# Mutating a minibinder against a type II restriction endonuclease

The target is a type II restriction endonuclease from Enterobacteriaceae.

Target sequence: VSIKNDGHYFCRAGGNRPDGLNEPVTKDPDEQLIDRRRVEYDIFLLVEELHVLDIIKKGFDSVDEFIALANSVSNRRKSRAGKSLELHLEKLFIEHGLRHFSTQAVTEGNKKPDFLFPSAEAYHNVEFPVENLRMLAVKTTCKDRWRQILNEADKIHQVHLFTLQEGVSSAQYREMKDAGVRLVVPSTLHKKYPEAVREELITLGAFITELIELYAELS

Starting binder: MDLTSRLYRVLQMLLAAFEKMDEAEDNGDDDEEMEELEDEQARLLVIAAYLIERMKEEERRRRQ

The two are predicted to dock like this:
């Protein structure tokens, strides 16, 4: 881990050459996701501090004023975590060569799965083989909210759920599996899951590779 | 524009986004406007993390 190289990017950014750093991606997307979210959180905290610290230092005229600021800060931290995860995944899919997906596609009953593969057009095409359709739902944590995804795409009976959840019990995993849910979990988090469950987890890298291969014949 | 200048601009836009969200909360703006601001914030954060990764990779290559 090269943490020392990570924390000082302003000091180390002087060699910015316009030489086409559209490099082939050779990094493990599971590690990239975790690293990018850590950096994102550090940036968010820095900007938050720049924004609110002077207010805190000046103090407050009432307890209500203090509580209002604290609630605003807390709500922003929560809102950030959920919205950015989908965007990180989308960017990593493209960087790693998985370009056959749709976001914000509408399915039956005005449902909007986070990702449909290979596209919204394929999902609505009665001639496209249903067994080649995929859905990926995205939830930062999933113990209490995973069932919400089960009705987001009527044609797809086994859905994938990407999560950063640090473990679920074997019993809960069995419920998910029985309901047709497969878990995609970054490899670095697999050790947080029971051993019996770990063998059934899909890494982000494996998910991406599988779908690239599945859609290799599409244009 | 080099990666450092792009990152600086993104950080400035993030600060502006925080200010816009404060104003929206104070004015009681509807959920749609707040959601657009939250989406903008998320996009800017993802871009910033990407830029930092590129800067680290570029520096790593200079050492080689």
């Amino acid at each position: 881990v090269s943490i020392k190289n990570d924390g000082h990017y302003f000091c180390r950014a002087g060699g910015n050459r316009p030489d086409g750093l559209n490099e082939p991606v050779t990094k493990d997307p599971d590690e990239q996701l975790i690293d990018r979210r850590r950096v994102e959180y550090d940036i968010f905290l820095l900007v938050e501090e720049l924004h609110v610290l002077d207010i805190i230092k000046k103090g407050f005229d009432s307890v209500d004023e203090f509580i209002a600021l604290a609630n605003s800060v807390s709500n922003r931290r929560k809102s950030r975590a959920g919205k950015s995860l989908e965007l990180h995944l989308e960017k990593l899919f493209i960087e790693h060569g998985l370009r056959h997906f749709s976001t914000q596609a509408v399915t039956e009953g005005n449902k909007k799965p986070d990702f449909l593969f290979p596209s919204a057009e394929a999902y609505h095409n009665v001639e496209f083989p249903v067994e080649n359709l995929r859905m990926l739902a995205v939830k930062t944590t999933c113990k209490d909210r995973w069932r919400q995804i089960l009705n987001e795409a009527d044609k797809i009976h086994q859905v994938h759920l990407f999560t950063l959840q640090e473990g679920v019990s074997s019993a809960q995993y069995r419920e998910m599996k029985d309901a047709g849910v497969r878990l995609v979990v970054p490899s670095t988090l697999h050790k947080k899951y029971p051993e019996a469950v770990r063998e059934e987890l899909i890494t982000l890298g494996a998910f991406i590779t599988e779908l690239i291969e599945l859609y290799a014949e599409l244009s | 524009m080099d990666l450092t200048s792009r990152l600086y601009r993104v950080l400035q836009m993030l600060l502006a986004a925080f200010e816009k969200m404060d104003e929206a909360e104070d004015n009681g703006d509807d959920d749609e406007e707040m959601e657009e601001l939250e989406d903008e914030q998320a996009r800017l954060l993802v871009i910033a993390a990407y830029l930092i990764e590129r800067m680290k990779e570029e520096e790593r290559r200079r050492r080689q």

Every structure and outcome here comes from computational prediction, and binding has not been measured.

## The middle of helix 2

Q: What do the binder mutations A42Y and V46N do to the starting design, the first baseline?

A: They bring a large predicted loss. Binder A42 fits against target K83 and S84, and V46 against target S84, L87 and H88. The mutant docks differently, its tyrosine reaching target L87, H88 and K91 and its asparagine hydrogen bonding to K91. Crowding at position 42 is plausible, though the mutations are not separated.

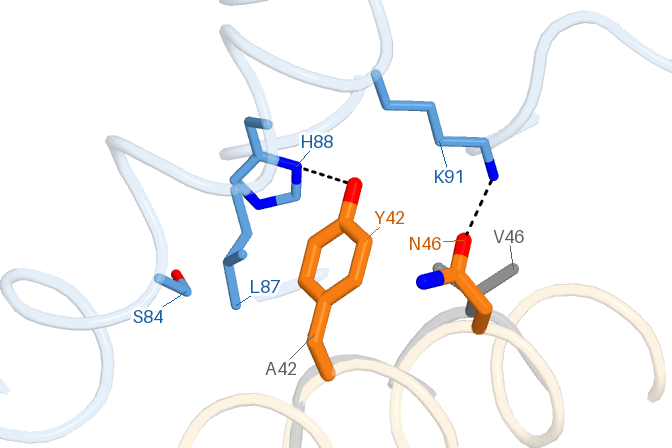
A42Y and V46N near target S84, L87, H88 and K91, with the old binder laid onto the new pose (old side chains gray, new ones orange, target residues blue). Here and below, any dashes link polar atoms that lie close in one sampled model; a bond that most other predictions lack is treated as absent in the text.

Q: How does L45N fare?

A: It is far inferior by the score. The leucine lies against target E40, F44 and R80, whereas asparagine keeps only E40. A short polar amide probably cannot replace hydrocarbon beside the phenylalanine ring.

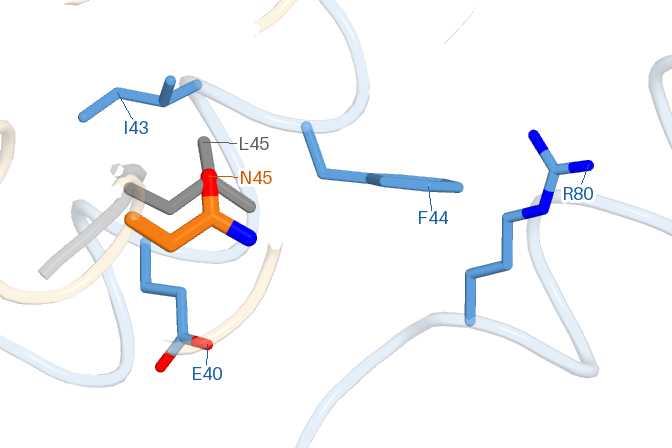
L45N with target E40, I43, F44 and R80.

## Helix 1 beside target V47

Q: What happens with L14W and M55F?

A: The pair is predicted to be deleterious. Binder L14 touches target V47, and tryptophan adds target F44, but the binder moves and its F18 loses that same F44. The bulky ring may displace existing packing. Position 55, on helix 2, has no consistent target partner before or after.

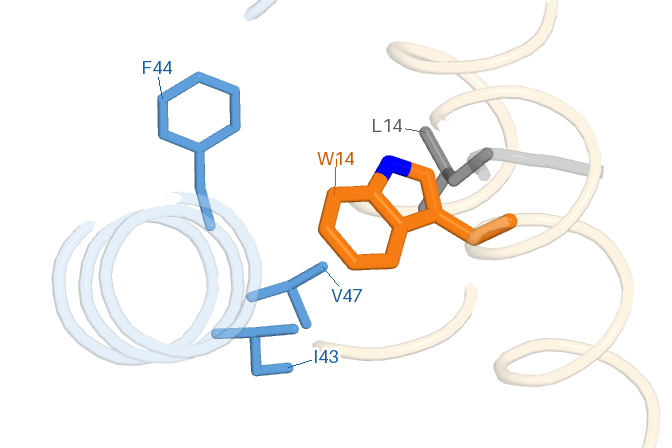
L14W with target I43, F44 and V47.

Q: And L15E, one position along?

A: This mutant is inferior by the score. Leucine covers target V47 and L50, while glutamate only grazes V47 as the binder shifts. A charge likely suits this hydrophobic patch poorly.

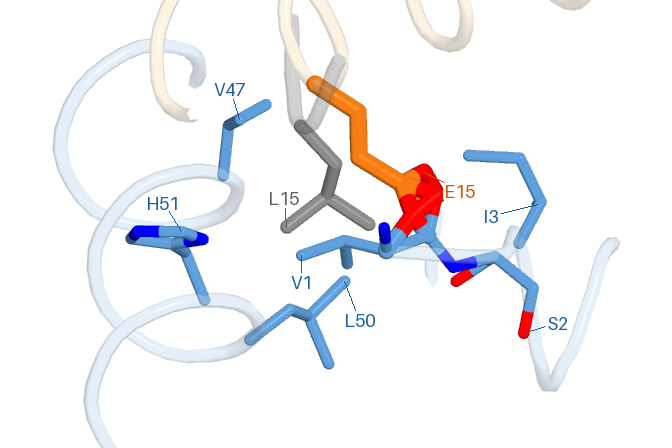
L15E near target V47, L50 and H51.

## The later turns of helix 2

Q: What comes of Y50F with E59L?

A: The result is a predicted loss. Either ring at binder position 50 rests against target K91 and E95, and position 59 makes no lasting contact in either form. The binder moves, but these contacts do not explain the loss.

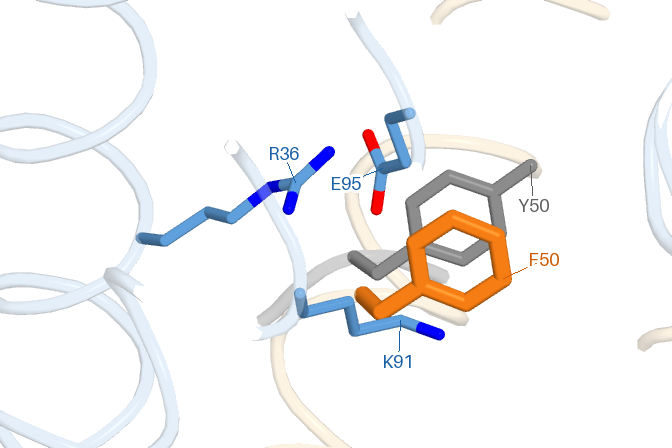
Y50F with target R36, K91 and E95.

Q: How does I52L compare with the baseline?

A: It is predicted to be deleterious. Isoleucine sits against target V39 and I43, while leucine only brushes them in a shifted complex. The two are equal in size, so shape is the likely cause.

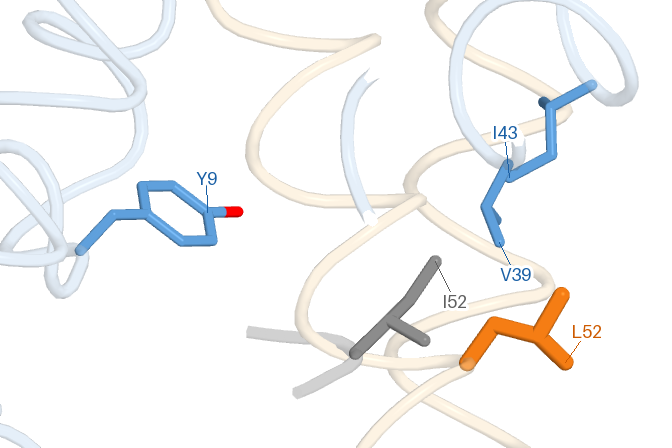
I52L with target Y9, V39 and I43.

## Around target K83 and R76

Q: What is the effect of A42T with R43S?

A: The predicted loss is large. In the baseline, A42 on helix 2 meets target K83 and S84, and R43 skims target L87. The mutant cannot be placed reliably, so its contacts are unknown. Branched threonine may fit the site, or the helix, less well than alanine.

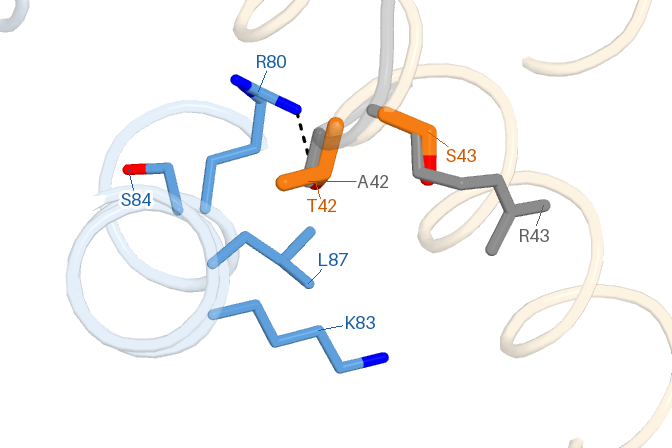
A42T and R43S with target R80, K83, S84 and L87.

Q: What about A42S with R63D?

A: This pair is also far inferior by the score. Serine keeps only faint contact with target K83, S84 and L87, and binder position 63 has no regular partner either way. Every replacement of A42 accompanies a large loss, suggesting a need for a small nonpolar residue, although none is tested alone.

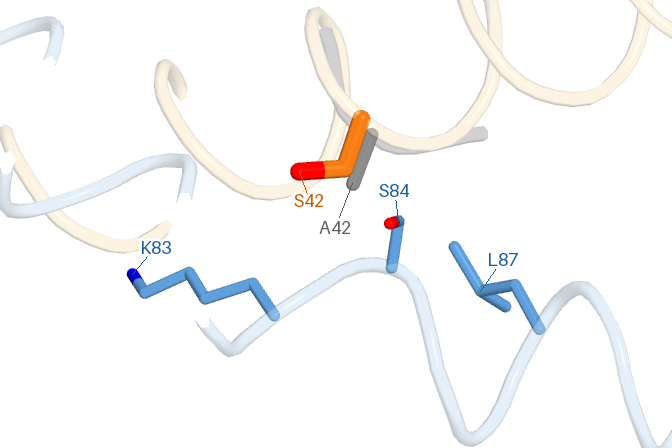
A42S with target K83, S84 and L87.

Q: How do E38W and R43L turn out?

A: They are predicted to be strongly deleterious. Binder E38 hydrogen bonds to target S79 and lies along K83, while binder R43 hardly reaches target L87. No dependable complex emerges for the mutant. Trading the glutamate's polar contact for a bulky ring is one possible reason.

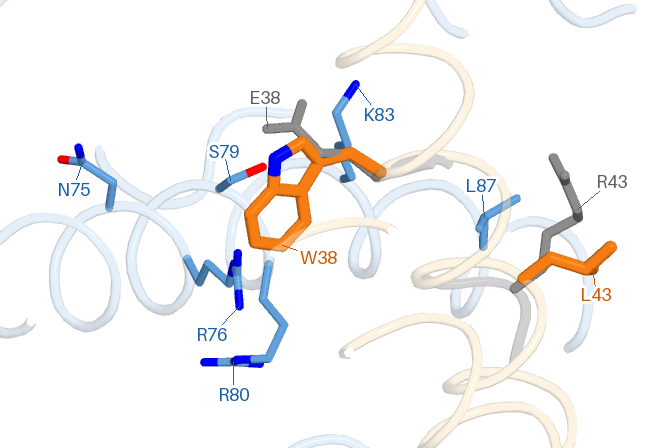
E38W and R43L laid onto the earlier design's pose, near target S79, K83 and L87.

Q: What follows from M21R on helix 1 and D39N on helix 2?

A: They give a predicted gain and form the new baseline. Arginine touches target R76 as methionine does, despite their like charges. Asparagine gives up the aspartate's salt bridge to target K83. As the binder resettles, its Q41 gains a hydrogen bond to target R76 and its E38 fits against target S79. These contacts may outweigh the electrostatic cost, but neither mutation can be credited alone.

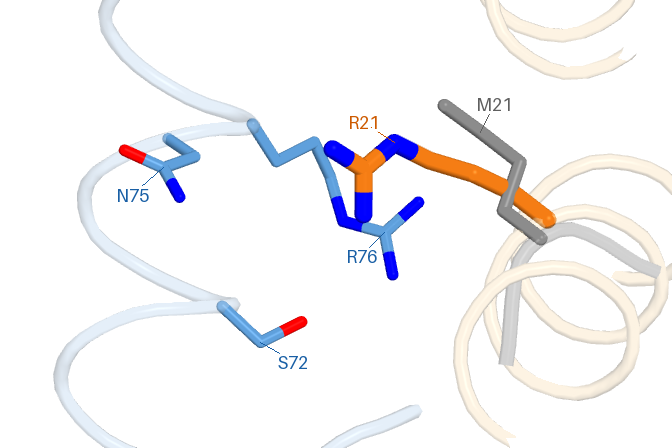
M21R with target S72, N75 and R76.

## Around target E40

Q: What do E25D and A49V do to this baseline?

A: Together they are predicted to be neutral and are not kept. On helix 1, the shorter aspartate loses the glutamate's hydrogen bond to target S72. On helix 2, valine retains the alanine's contacts with target R36, V39 and E40 and adds H88. The effects may cancel, or both may be small.

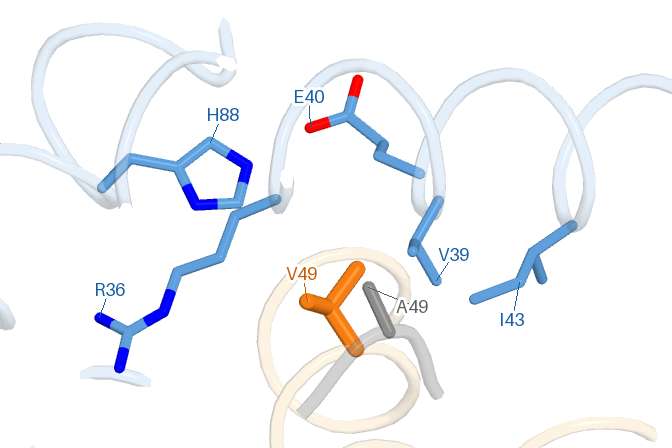
A49V with target R36, V39, E40, I43 and H88.

Q: Where does L45W rank?

A: It is inferior by the score. Tryptophan keeps the leucine's current partners, target E40, I43, F44 and R80, and adds V47. However, the binder shifts and its Q41 loses the hydrogen bond to target R76. Taken with L45N, this suggests a site suited to a medium-sized hydrophobic residue.

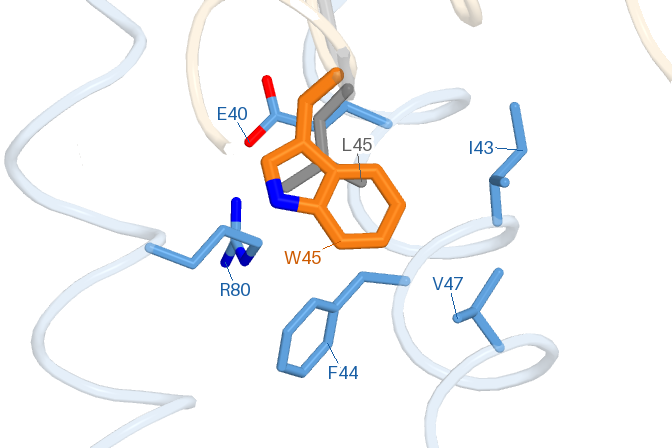
L45W, with the old binder laid onto the new pose, among target E40, I43, F44, V47 and R80.

## The edges of the interface

Q: What does the charge reversal E19R do?

A: It is predicted to be beneficial and joins the baseline. On helix 1, glutamate scarcely reaches target H51, whereas arginine lies against it. The longer side chain probably covers the histidine ring better.

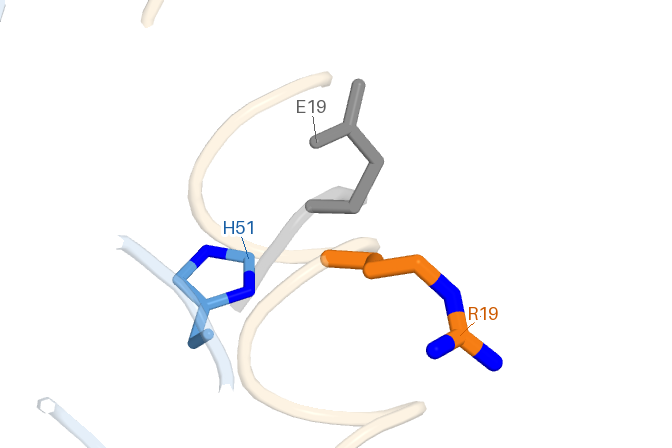
E19R with target H51.

Q: How do R6Q and I47E compare?

A: The score is about level, so the baseline stands. Binder position 47 trades hydrophobic contact with target I3 and F10 for a salt bridge to K91, and position 6 loses a glancing contact with target V1. Binder R61 also loses its salt bridge to target E23, so the exchanges may balance.

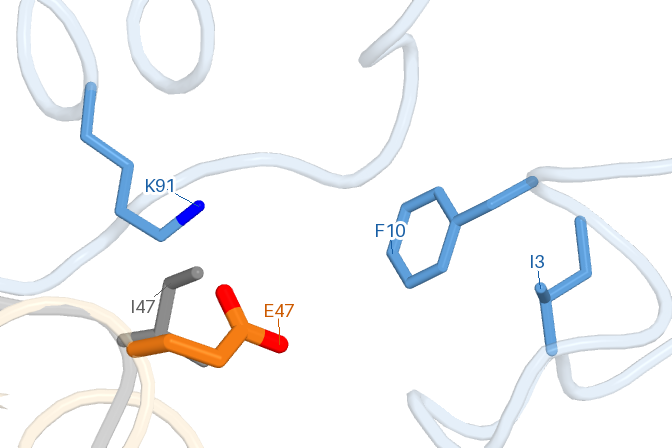
I47E with target I3, F10 and K91.

Q: What happens when I52V shortens a side chain on helix 2?

A: It is predicted to be neutral and is not adopted. Valine keeps target V39 but loses I43, suggesting that this I43 contact is dispensable.

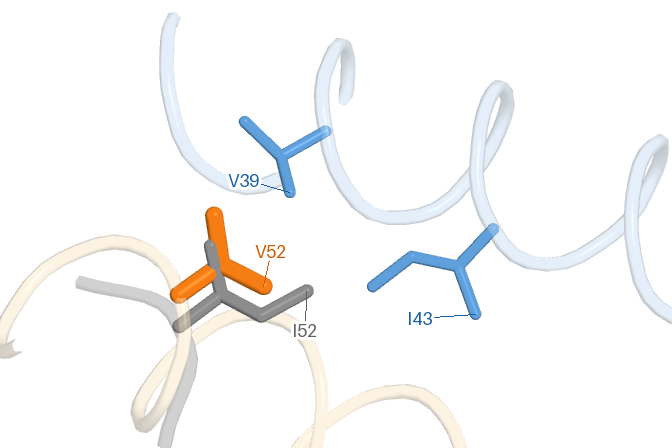
I52V with target V39 and I43.

Q: What does R21Q change?

A: There is no clear predicted gain or loss, and arginine stays. Glutamine removes the like-charge pairing and hydrogen bonds to target R76. Meanwhile, binder Q41 and E25 lose hydrogen bonds to target R76 and N75, respectively. A positive charge at position 21 therefore seems unnecessary.

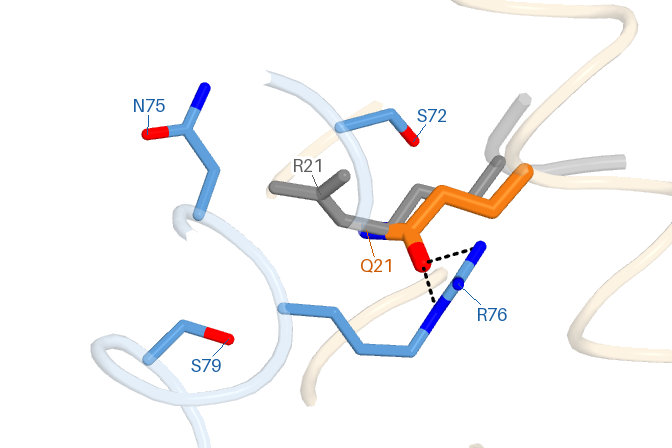
R21Q with target S72, N75, R76 and S79.

Q: And E40F with I52F, both on helix 2?

A: The mutant roughly ties with the baseline and is not carried forward. Binder position 40, previously without a stable partner, now meets target I3. Phenylalanine at 52 keeps target V39 and loses I43, as valine does.

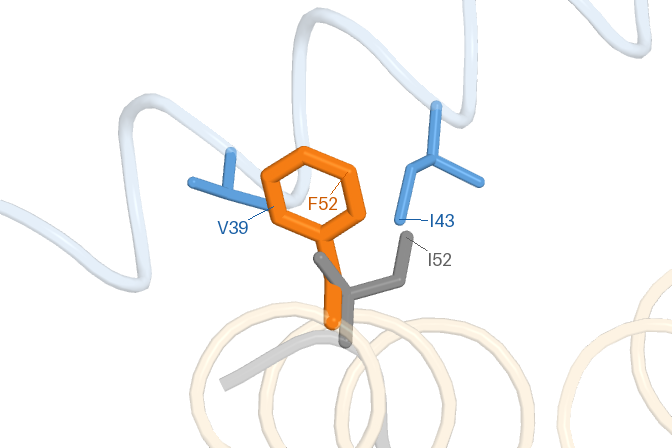
I52F with target V39 and I43.

## The whole interface

The best design carries E19R, M21R and D39N and is superior to the start by the score.

Final binder: MDLTSRLYRVLQMLLAAFRKRDEAEDNGDDDEEMEELENEQARLLVIAAYLIERMKEEERRRRQ

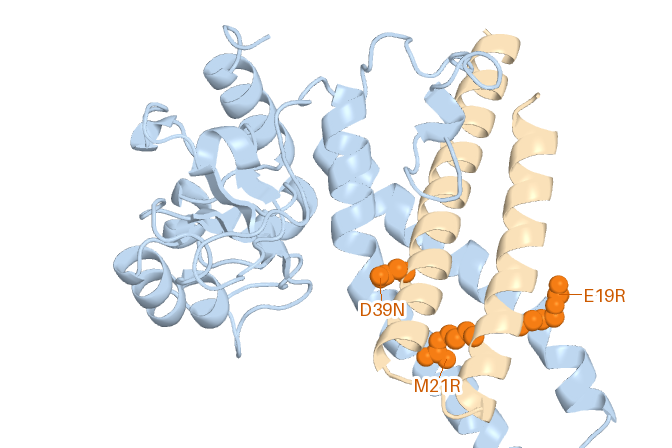
The final complex, with the target pale blue, the binder pale orange and the side chains from E19R, M21R and D39N as orange spheres.

The predictions favor a hydrophobic core of moderate-sized side chains: binder L14 and L15 against target V47, and binder L45 against target I43 and F44. Binder F18, never mutated, spans target F44 to R76. Position 42 appears best left as alanine beside target K83, while position 52 seems to accept hydrophobic residues that stay firmly against target V39.

Around that core, the favored design uses long polar side chains: binder R19 against target H51, binder D22 and Q41 at target R76, and binder E38 at target S79. Position 21 takes arginine or glutamine. The predictions argue against a negative charge at 15 and a short polar or very large residue at 45. Less certainly, since those mutations come in pairs, they also disfavor added bulk at 14, 38 and 42.